Student: The target is region 4 of sigma-70 from Mycoplasmatota: MQNKKSLENLHRYSVLFEKYKNFLTQNQRQVFELYFYNDLSYAEVAEILATTRTNAYDTVKKAISKLEKLDEKMTN

The starting binder is an antibody Fv: VH: QVQLVQSGAEVKKPGASVKVSCKAFGYTSTNYFTHWVRQAPGQGLEWVGWIYPGNGRTNYAQKFQGRVTMTRDTSISTAYMELSRLRSDDTAVYYCARNHVLSIGFDIWGQGTMVTVSS VL: DIQMTQSPSSVSASVGDRVTIACRASESVGVYLNWYQQRPGKAPQLLIYAASNLASGVPSRFSGSGSGTDFTLTINSLQPEDFATYYCQQVFYYPRTFGGGTKLEIK

A model of the two together, with the target as the first chain:
Amino acid sequence: MQNKKSLENLHRYSVLFEKYKNFLTQNQRQVFELYFYNDLSYAEVAEILATTRTNAYDTVKKAISKLEKLDEKMTN
Amino acid sequence: QVQLVQSGAEVKKPGASVKVSCKAFGYTSTNYFTHWVRQAPGQGLEWVGWIYPGNGRTNYAQKFQGRVTMTRDTSISTAYMELSRLRSDDTAVYYCARNHVLSIGFDIWGQGTMVTVSS
Amino acid sequence: DIQMTQSPSSVSASVGDRVTIACRASESVGVYLNWYQQRPGKAPQLLIYAASNLASGVPSRFSGSGSGTDFTLTINSLQPEDFATYYCQQVFYYPRTFGGGTKLEIK
């Protein structure tokens, strides 16, 4: 199981987010900040954004994937 | 206007407990974490913990685990911090501060509550 | 706990000067770093969040930079109201920790 909130991942994702956040949707930015910066659970994120836990999970996954793909393109 | 107003100064003896209140004005508390930070006289800032008023979840610095309890009463927009088994080195100004759930900065602070623990 | 080391611990400067304050984390904190200003007898006030973002209402003469372990706060063209103590704060690890402070005094 990959720990999205491992120390290495928190560091890497925060750097990518600050670099590329303008390419994310508003929903992706908000979910990222709630989940990573505020260390909330998917259930707590869902409550705040009036969505489902599954949607919050899926959105975190999509945001990370997009940030990583952008970094690959911009650095190569 | 947006502000945090704290309860008045307290003088306590070692071994006692203190409960400090922090009333929020002008914002919806479920959109913010409420933090407690203390400052001993002439010293720097020390984070005590946070409470999320939306569900009452807390996070305490390990140093205070077992002695601190953070609660809230959403009906009056008030957060509380209770520190038990006080000792002289707990003498400090205790601040509450908020951090928006979509950000990381503590953007509004209460005026501070002086807690003096004297022999 | 993550140690946040500020340097210098104090600095004397004149109005109009450019001042740079350093903050070093004992472990990488990414961009999870805030800066606060505290005037004597007052609560801290947020200046910079997430390393480089200026808080609402803060003059543009303040700026922040850095990521990982090394961060700076820069004040361009120092003003009389800027004489205060400045703290960095990491919000990556629990517990959240502050630097020891940098006191900025009038020369």

How does it sit on the target?

Tutor: The structures and binding changes we discuss are all computed, and none is confirmed by measurement. Numbering is sequential along each chain. HC and LC mark the binder's heavy and light chains, and unmarked residues belong to the target.

The site is mostly helical. HC Val101 and HC Leu102 cover Leu34, HC Phe33 lies against Asn38 and Leu40, and HC Asn55 and HC Arg57 engage Glu44. The LC loops reach from Leu7 to Glu18 and also meet Tyr37 and Asp39.

Student: Does LC Y32L weaken or strengthen the grip on the target?

Tutor: It strengthens the predicted grip, making this mutant the incumbent, our best design so far. In CDR-L1, tyrosine touches Ser14 and Tyr37, while leucine keeps only Tyr37. A smaller nonpolar side chain may fit better beside that ring.

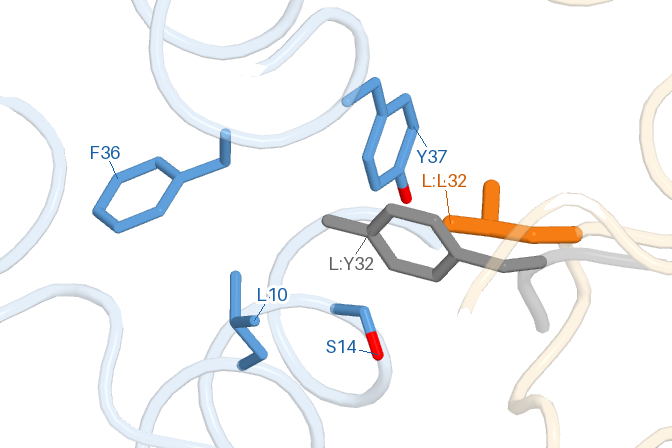
LC Y32L is shown with the old side chain gray, the new one orange, and target Leu10, Ser14, Phe36 and Tyr37 blue. These views use one predicted model apiece and draw its polar contacts as dashes; the text counts only contacts that most of the models share.

Student: Does the LC G30L mutant bind less well than the incumbent?

Tutor: No, it is predicted to bind about as well, and the incumbent stays. This glycine has no stable contact in the incumbent, whereas leucine reaches Ser14, Val15 and Glu18. However, HC Asn99 and HC Ser103 lose hydrogen bonds to Asn38, which may offset the gain.

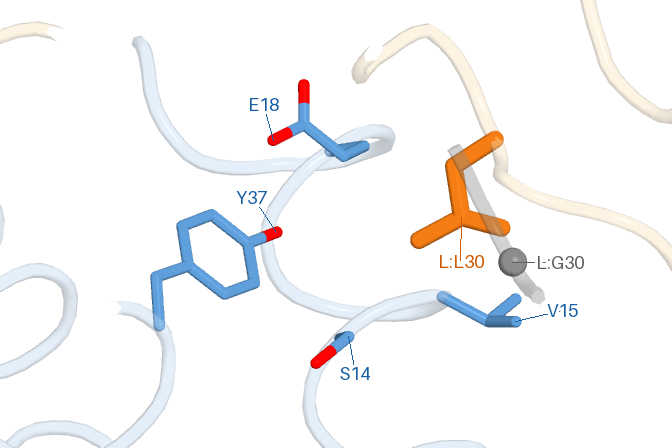
LC G30L is shown with target Ser14, Val15, Glu18 and Tyr37.

Student: Suppose HC N99Q + LC G30L were present. Would the binder be poorer?

Tutor: No, it is predicted to be better, and both are kept. LC Leu30 rests against Ser14 and Glu18, and LC Arg96 gains a hydrogen bond to the Tyr37 backbone. In CDR-H3, glutamine preserves the Asn38 hydrogen bond that asparagine loses with LC G30L alone, so its longer reach may make the difference.

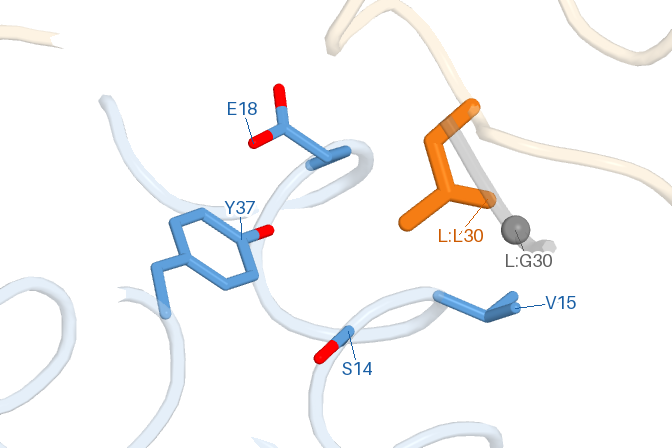
LC G30L is shown in the paired mutant with target Ser14, Val15, Glu18 and Tyr37.

Student: Should HC N55S be avoided?

Tutor: No, it boosts predicted binding and is carried forward. Both side chains hydrogen-bond to Glu44 from CDR-H2, but serine also nestles against it. The shorter donor probably allows a closer fit.

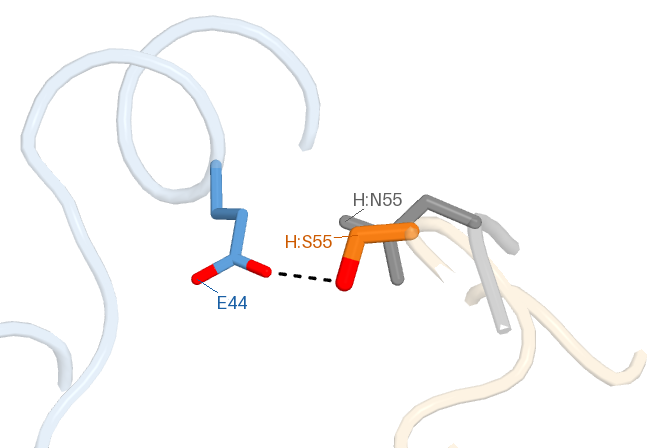
HC N55S is shown with target Glu44.

Student: Does LC L30Y + LC Y93F weaken or strengthen the grip?

Tutor: It weakens the modelled grip and is dropped. LC Tyr30 gains Val15 and a hydrogen bond to His11 but gives up Glu18. LC Phe93 keeps Leu7 and adds His11. These contacts do not readily explain the decline, and neither substitution can be blamed alone.

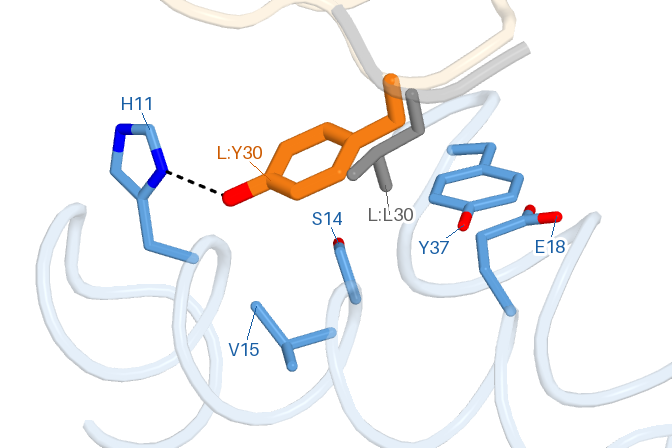
LC L30Y is shown with target His11, Ser14, Val15 and Glu18.

Student: Does HC R57S + LC F92M bind less well than the incumbent?

Tutor: Yes, far less well by prediction. Serine can hydrogen-bond to Glu44 but cannot replace arginine's salt bridge. In CDR-L3, phenylalanine lies among Leu10, His11, Ser14 and Tyr37, while methionine retains only Ser14. Either loss could matter.

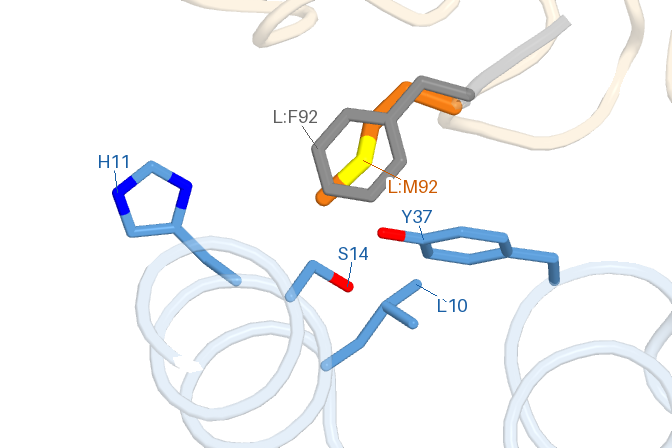
LC F92M is shown with target Leu10, His11, Ser14 and Tyr37.

Student: Suppose HC F33Y + HC L102I were present. Would binding suffer?

Tutor: Yes, it is expected to be much poorer. The original residues touch Asn38 and Leu40, and Gln30 and Leu34, respectively. The mutant cannot be placed reliably on the target, so contacts cannot tell us whether the added hydroxyl or the shifted branch is responsible.

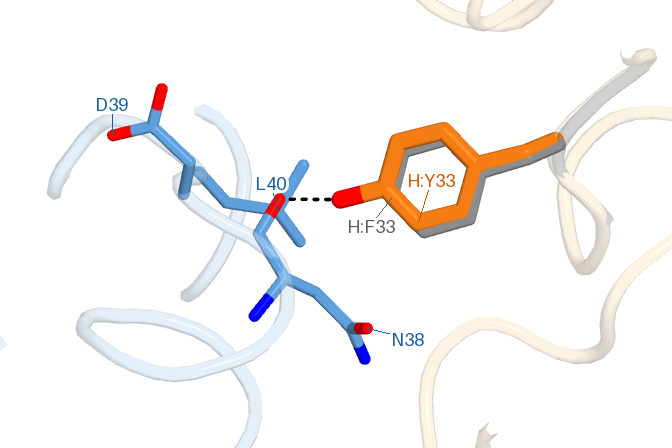
HC F33Y is shown with target Asn38, Asp39 and Leu40.

Student: Should LC F92D be avoided?

Tutor: Yes, predicted binding drops sharply. How this mutant sits is uncertain, but replacing an aromatic ring with a charge beside Leu10 and Tyr37 is plausibly costly.

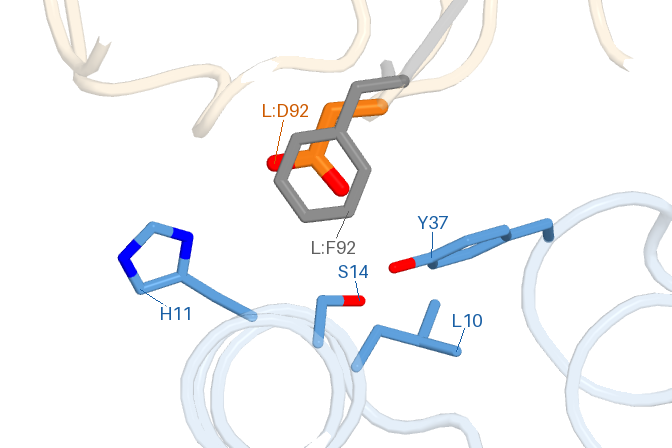
LC F92D is shown with target Leu10, His11, Ser14 and Tyr37.

Student: Does LC F92N loosen or tighten the grip?

Tutor: It greatly loosens the computed grip. Asparagine merely grazes Ser14 and loses the ring's other contacts. Since a neutral residue also fares badly, losing the large nonpolar surface seems a better explanation than charge alone.

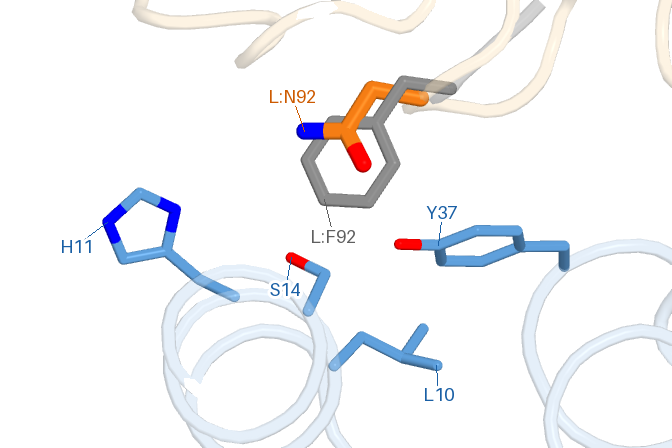
LC F92N is shown with target Leu10, His11, Ser14 and Tyr37.

Student: Does HC W50L + HC S103F bind less well than the incumbent?

Tutor: No, it is predicted to bind better and becomes the incumbent. Both old residues only brush Asn38. HC Phe103 does the same, and HC Leu50 makes no lasting contact. Direct contacts do not explain the gain; the pair might change how the HC loops settle.

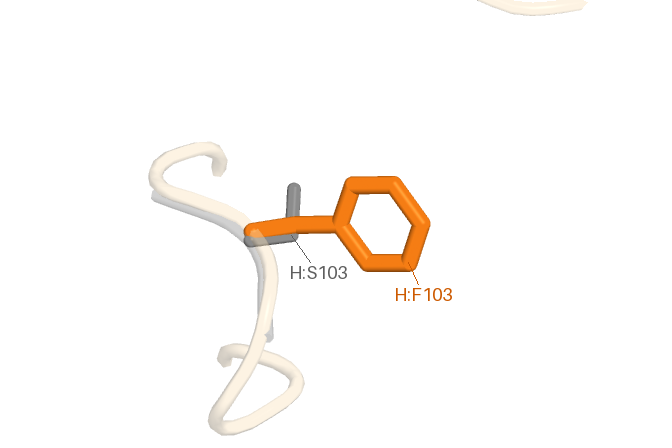
HC S103F is shown with no target residue near enough to draw.

Student: Suppose HC Q99Y + HC L102Q were present. Would the binder be poorer?

Tutor: Yes, far poorer in the prediction. HC Tyr99 touches Asn38 without glutamine's hydrogen bond. HC Gln102 leaves Leu34 and hardly reaches Gln30, and contacts with Ile48 disappear elsewhere. The pair seems to sacrifice both polar and nonpolar fit.

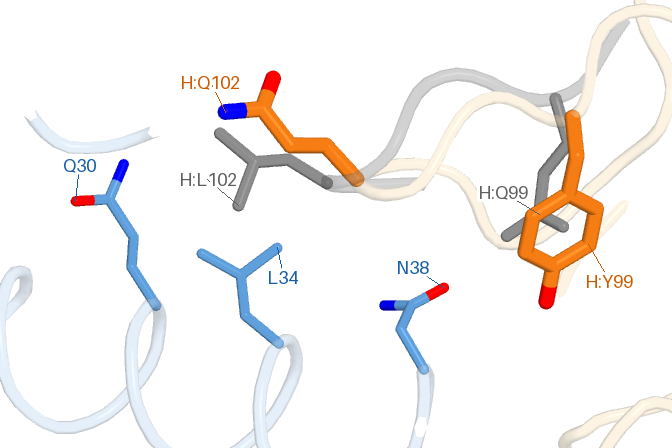
HC Q99Y + HC L102Q is shown with target Gln30, Leu34 and Asn38.

Student: Should LC P95S be avoided?

Tutor: Yes, computed binding falls steeply. Neither residue holds a contact with the target, but neighboring LC Arg96 loses its hydrogen bond to the Tyr37 backbone. Proline's rigidity probably keeps CDR-L3 in shape.

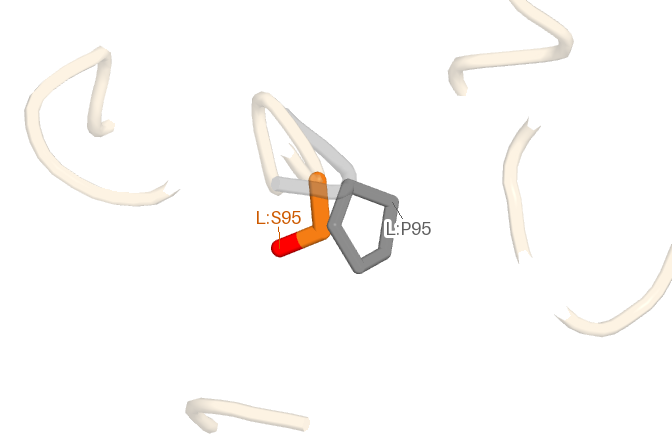
LC P95S is shown with no target residue near enough to draw.

Student: Does HC R57G + HC V101L weaken or strengthen the grip?

Tutor: It weakens the predicted grip greatly. Glycine forfeits the Glu44 salt bridge. HC Leu101 keeps Ile48 and the backbone hydrogen bond to Asn38 but, though larger than valine, loses Leu34. The two effects cannot be separated here.

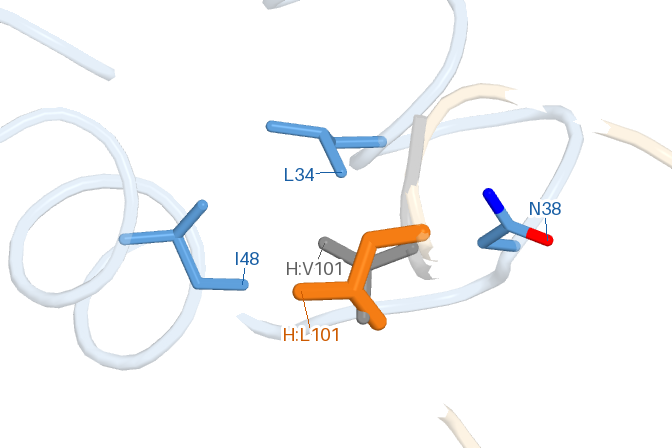
HC V101L is shown with target Leu34, Asn38 and Ile48.

Student: Does HC Y52R + HC L102V bind less well than the incumbent?

Tutor: Yes, much less well as modelled. HC Arg52 trades tyrosine's contact with Ile48 for Leu40 and a salt bridge to Asp39, while HC Val102 still meets Gln30 and Leu34. An exposed charge pair may not repay the lost nonpolar contact, or valine may fit less snugly.

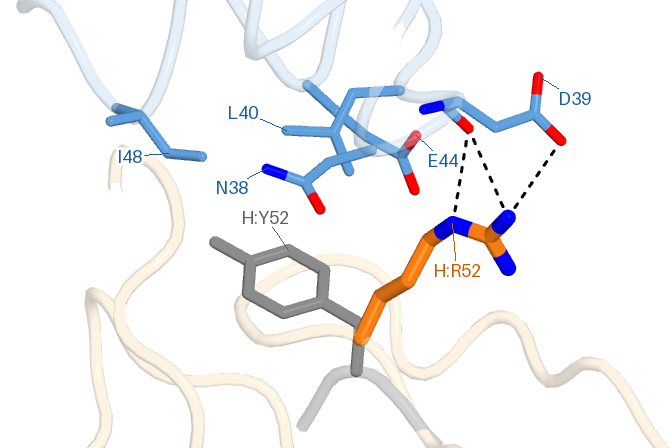
HC Y52R is shown with target Asp39, Leu40, Glu44 and Ile48.

Student: Suppose HC N31R + LC F92T were present. Would binding suffer?

Tutor: Yes, it is predicted to suffer badly. In CDR-H1, arginine newly reaches Ile48 and hydrogen-bonds to its backbone, though HC Tyr52 loses that residue. Threonine only skims Leu10, giving up the ring's broad contact. That echoes the other LC Phe92 replacements, although this pair does not isolate it.

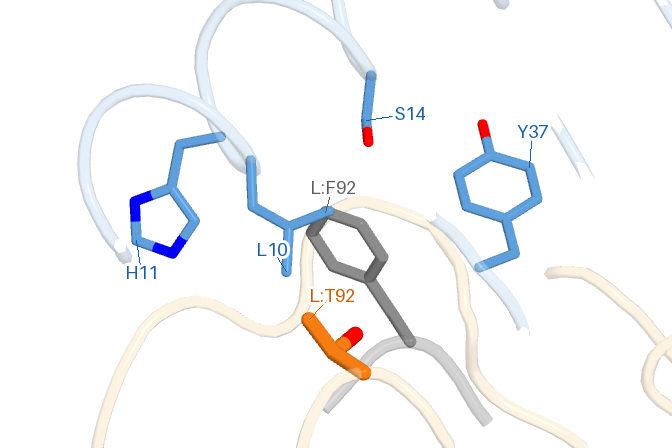
LC F92T is shown with target Leu10, His11, Ser14 and Tyr37.

Student: Should HC R57Q be avoided?

Tutor: Yes, expected binding drops a long way. Glutamine still lies against Glu44 but forms no salt bridge. As a lone substitution, it suggests that the positive charge matters here.

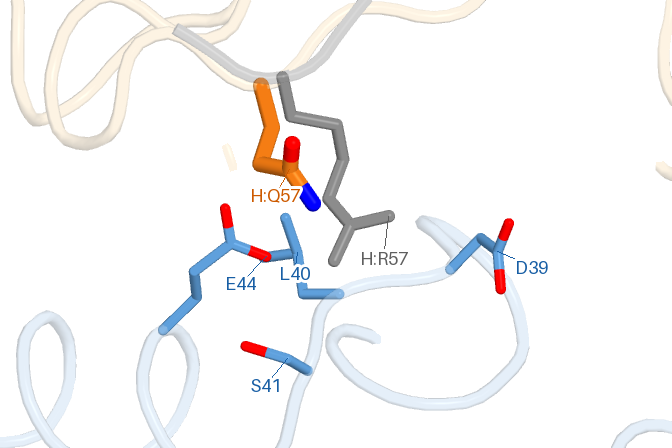
HC R57Q is shown with target Asp39, Leu40, Ser41 and Glu44.

Student: Which design comes out best?

Tutor: The one carrying HC W50L + HC N55S + HC N99Q + HC S103F + LC G30L + LC Y32L. It is predicted to bind far better than the start, with a confidently modelled interface.

Its sequence is: VH: QVQLVQSGAEVKKPGASVKVSCKAFGYTSTNYFTHWVRQAPGQGLEWVGLIYPGSGRTNYAQKFQGRVTMTRDTSISTAYMELSRLRSDDTAVYYCARQHVLFIGFDIWGQGTMVTVSS VL: DIQMTQSPSSVSASVGDRVTIACRASESVLVLLNWYQQRPGKAPQLLIYAASNLASGVPSRFSGSGSGTDFTLTINSLQPEDFATYYCQQVFYYPRTFGGGTKLEIK

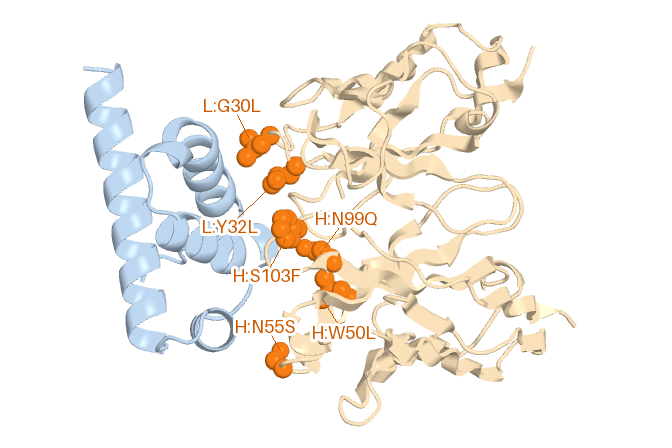
The final complex is shown with the target pale blue, the binder pale orange, and side chains that differ from the start as orange spheres.

Student: What does this target want from a binder?

Tutor: The predictions favor an aromatic ring at LC 92 against Leu10, His11, Ser14 and Tyr37, and a positive charge at HC 57 facing Glu44, with a small hydrogen-bond donor at HC 55. They favor leucine at LC 32 beside Tyr37, and HC Gln99 bonding to Asn38 in combination with LC Leu30. HC Leu50 and HC Phe103 help as a pair, for unclear reasons.

HC Phe33, HC Tyr52, HC Val101 and HC Leu102 supply nonpolar contact with Leu34, Leu40 and Ile48 and appear worth keeping, though that evidence comes from paired substitutions. The predictions argue most directly against small polar residues at LC 92, removing the charge at HC 57, and replacing LC Pro95, which seems to support the interface without touching the target.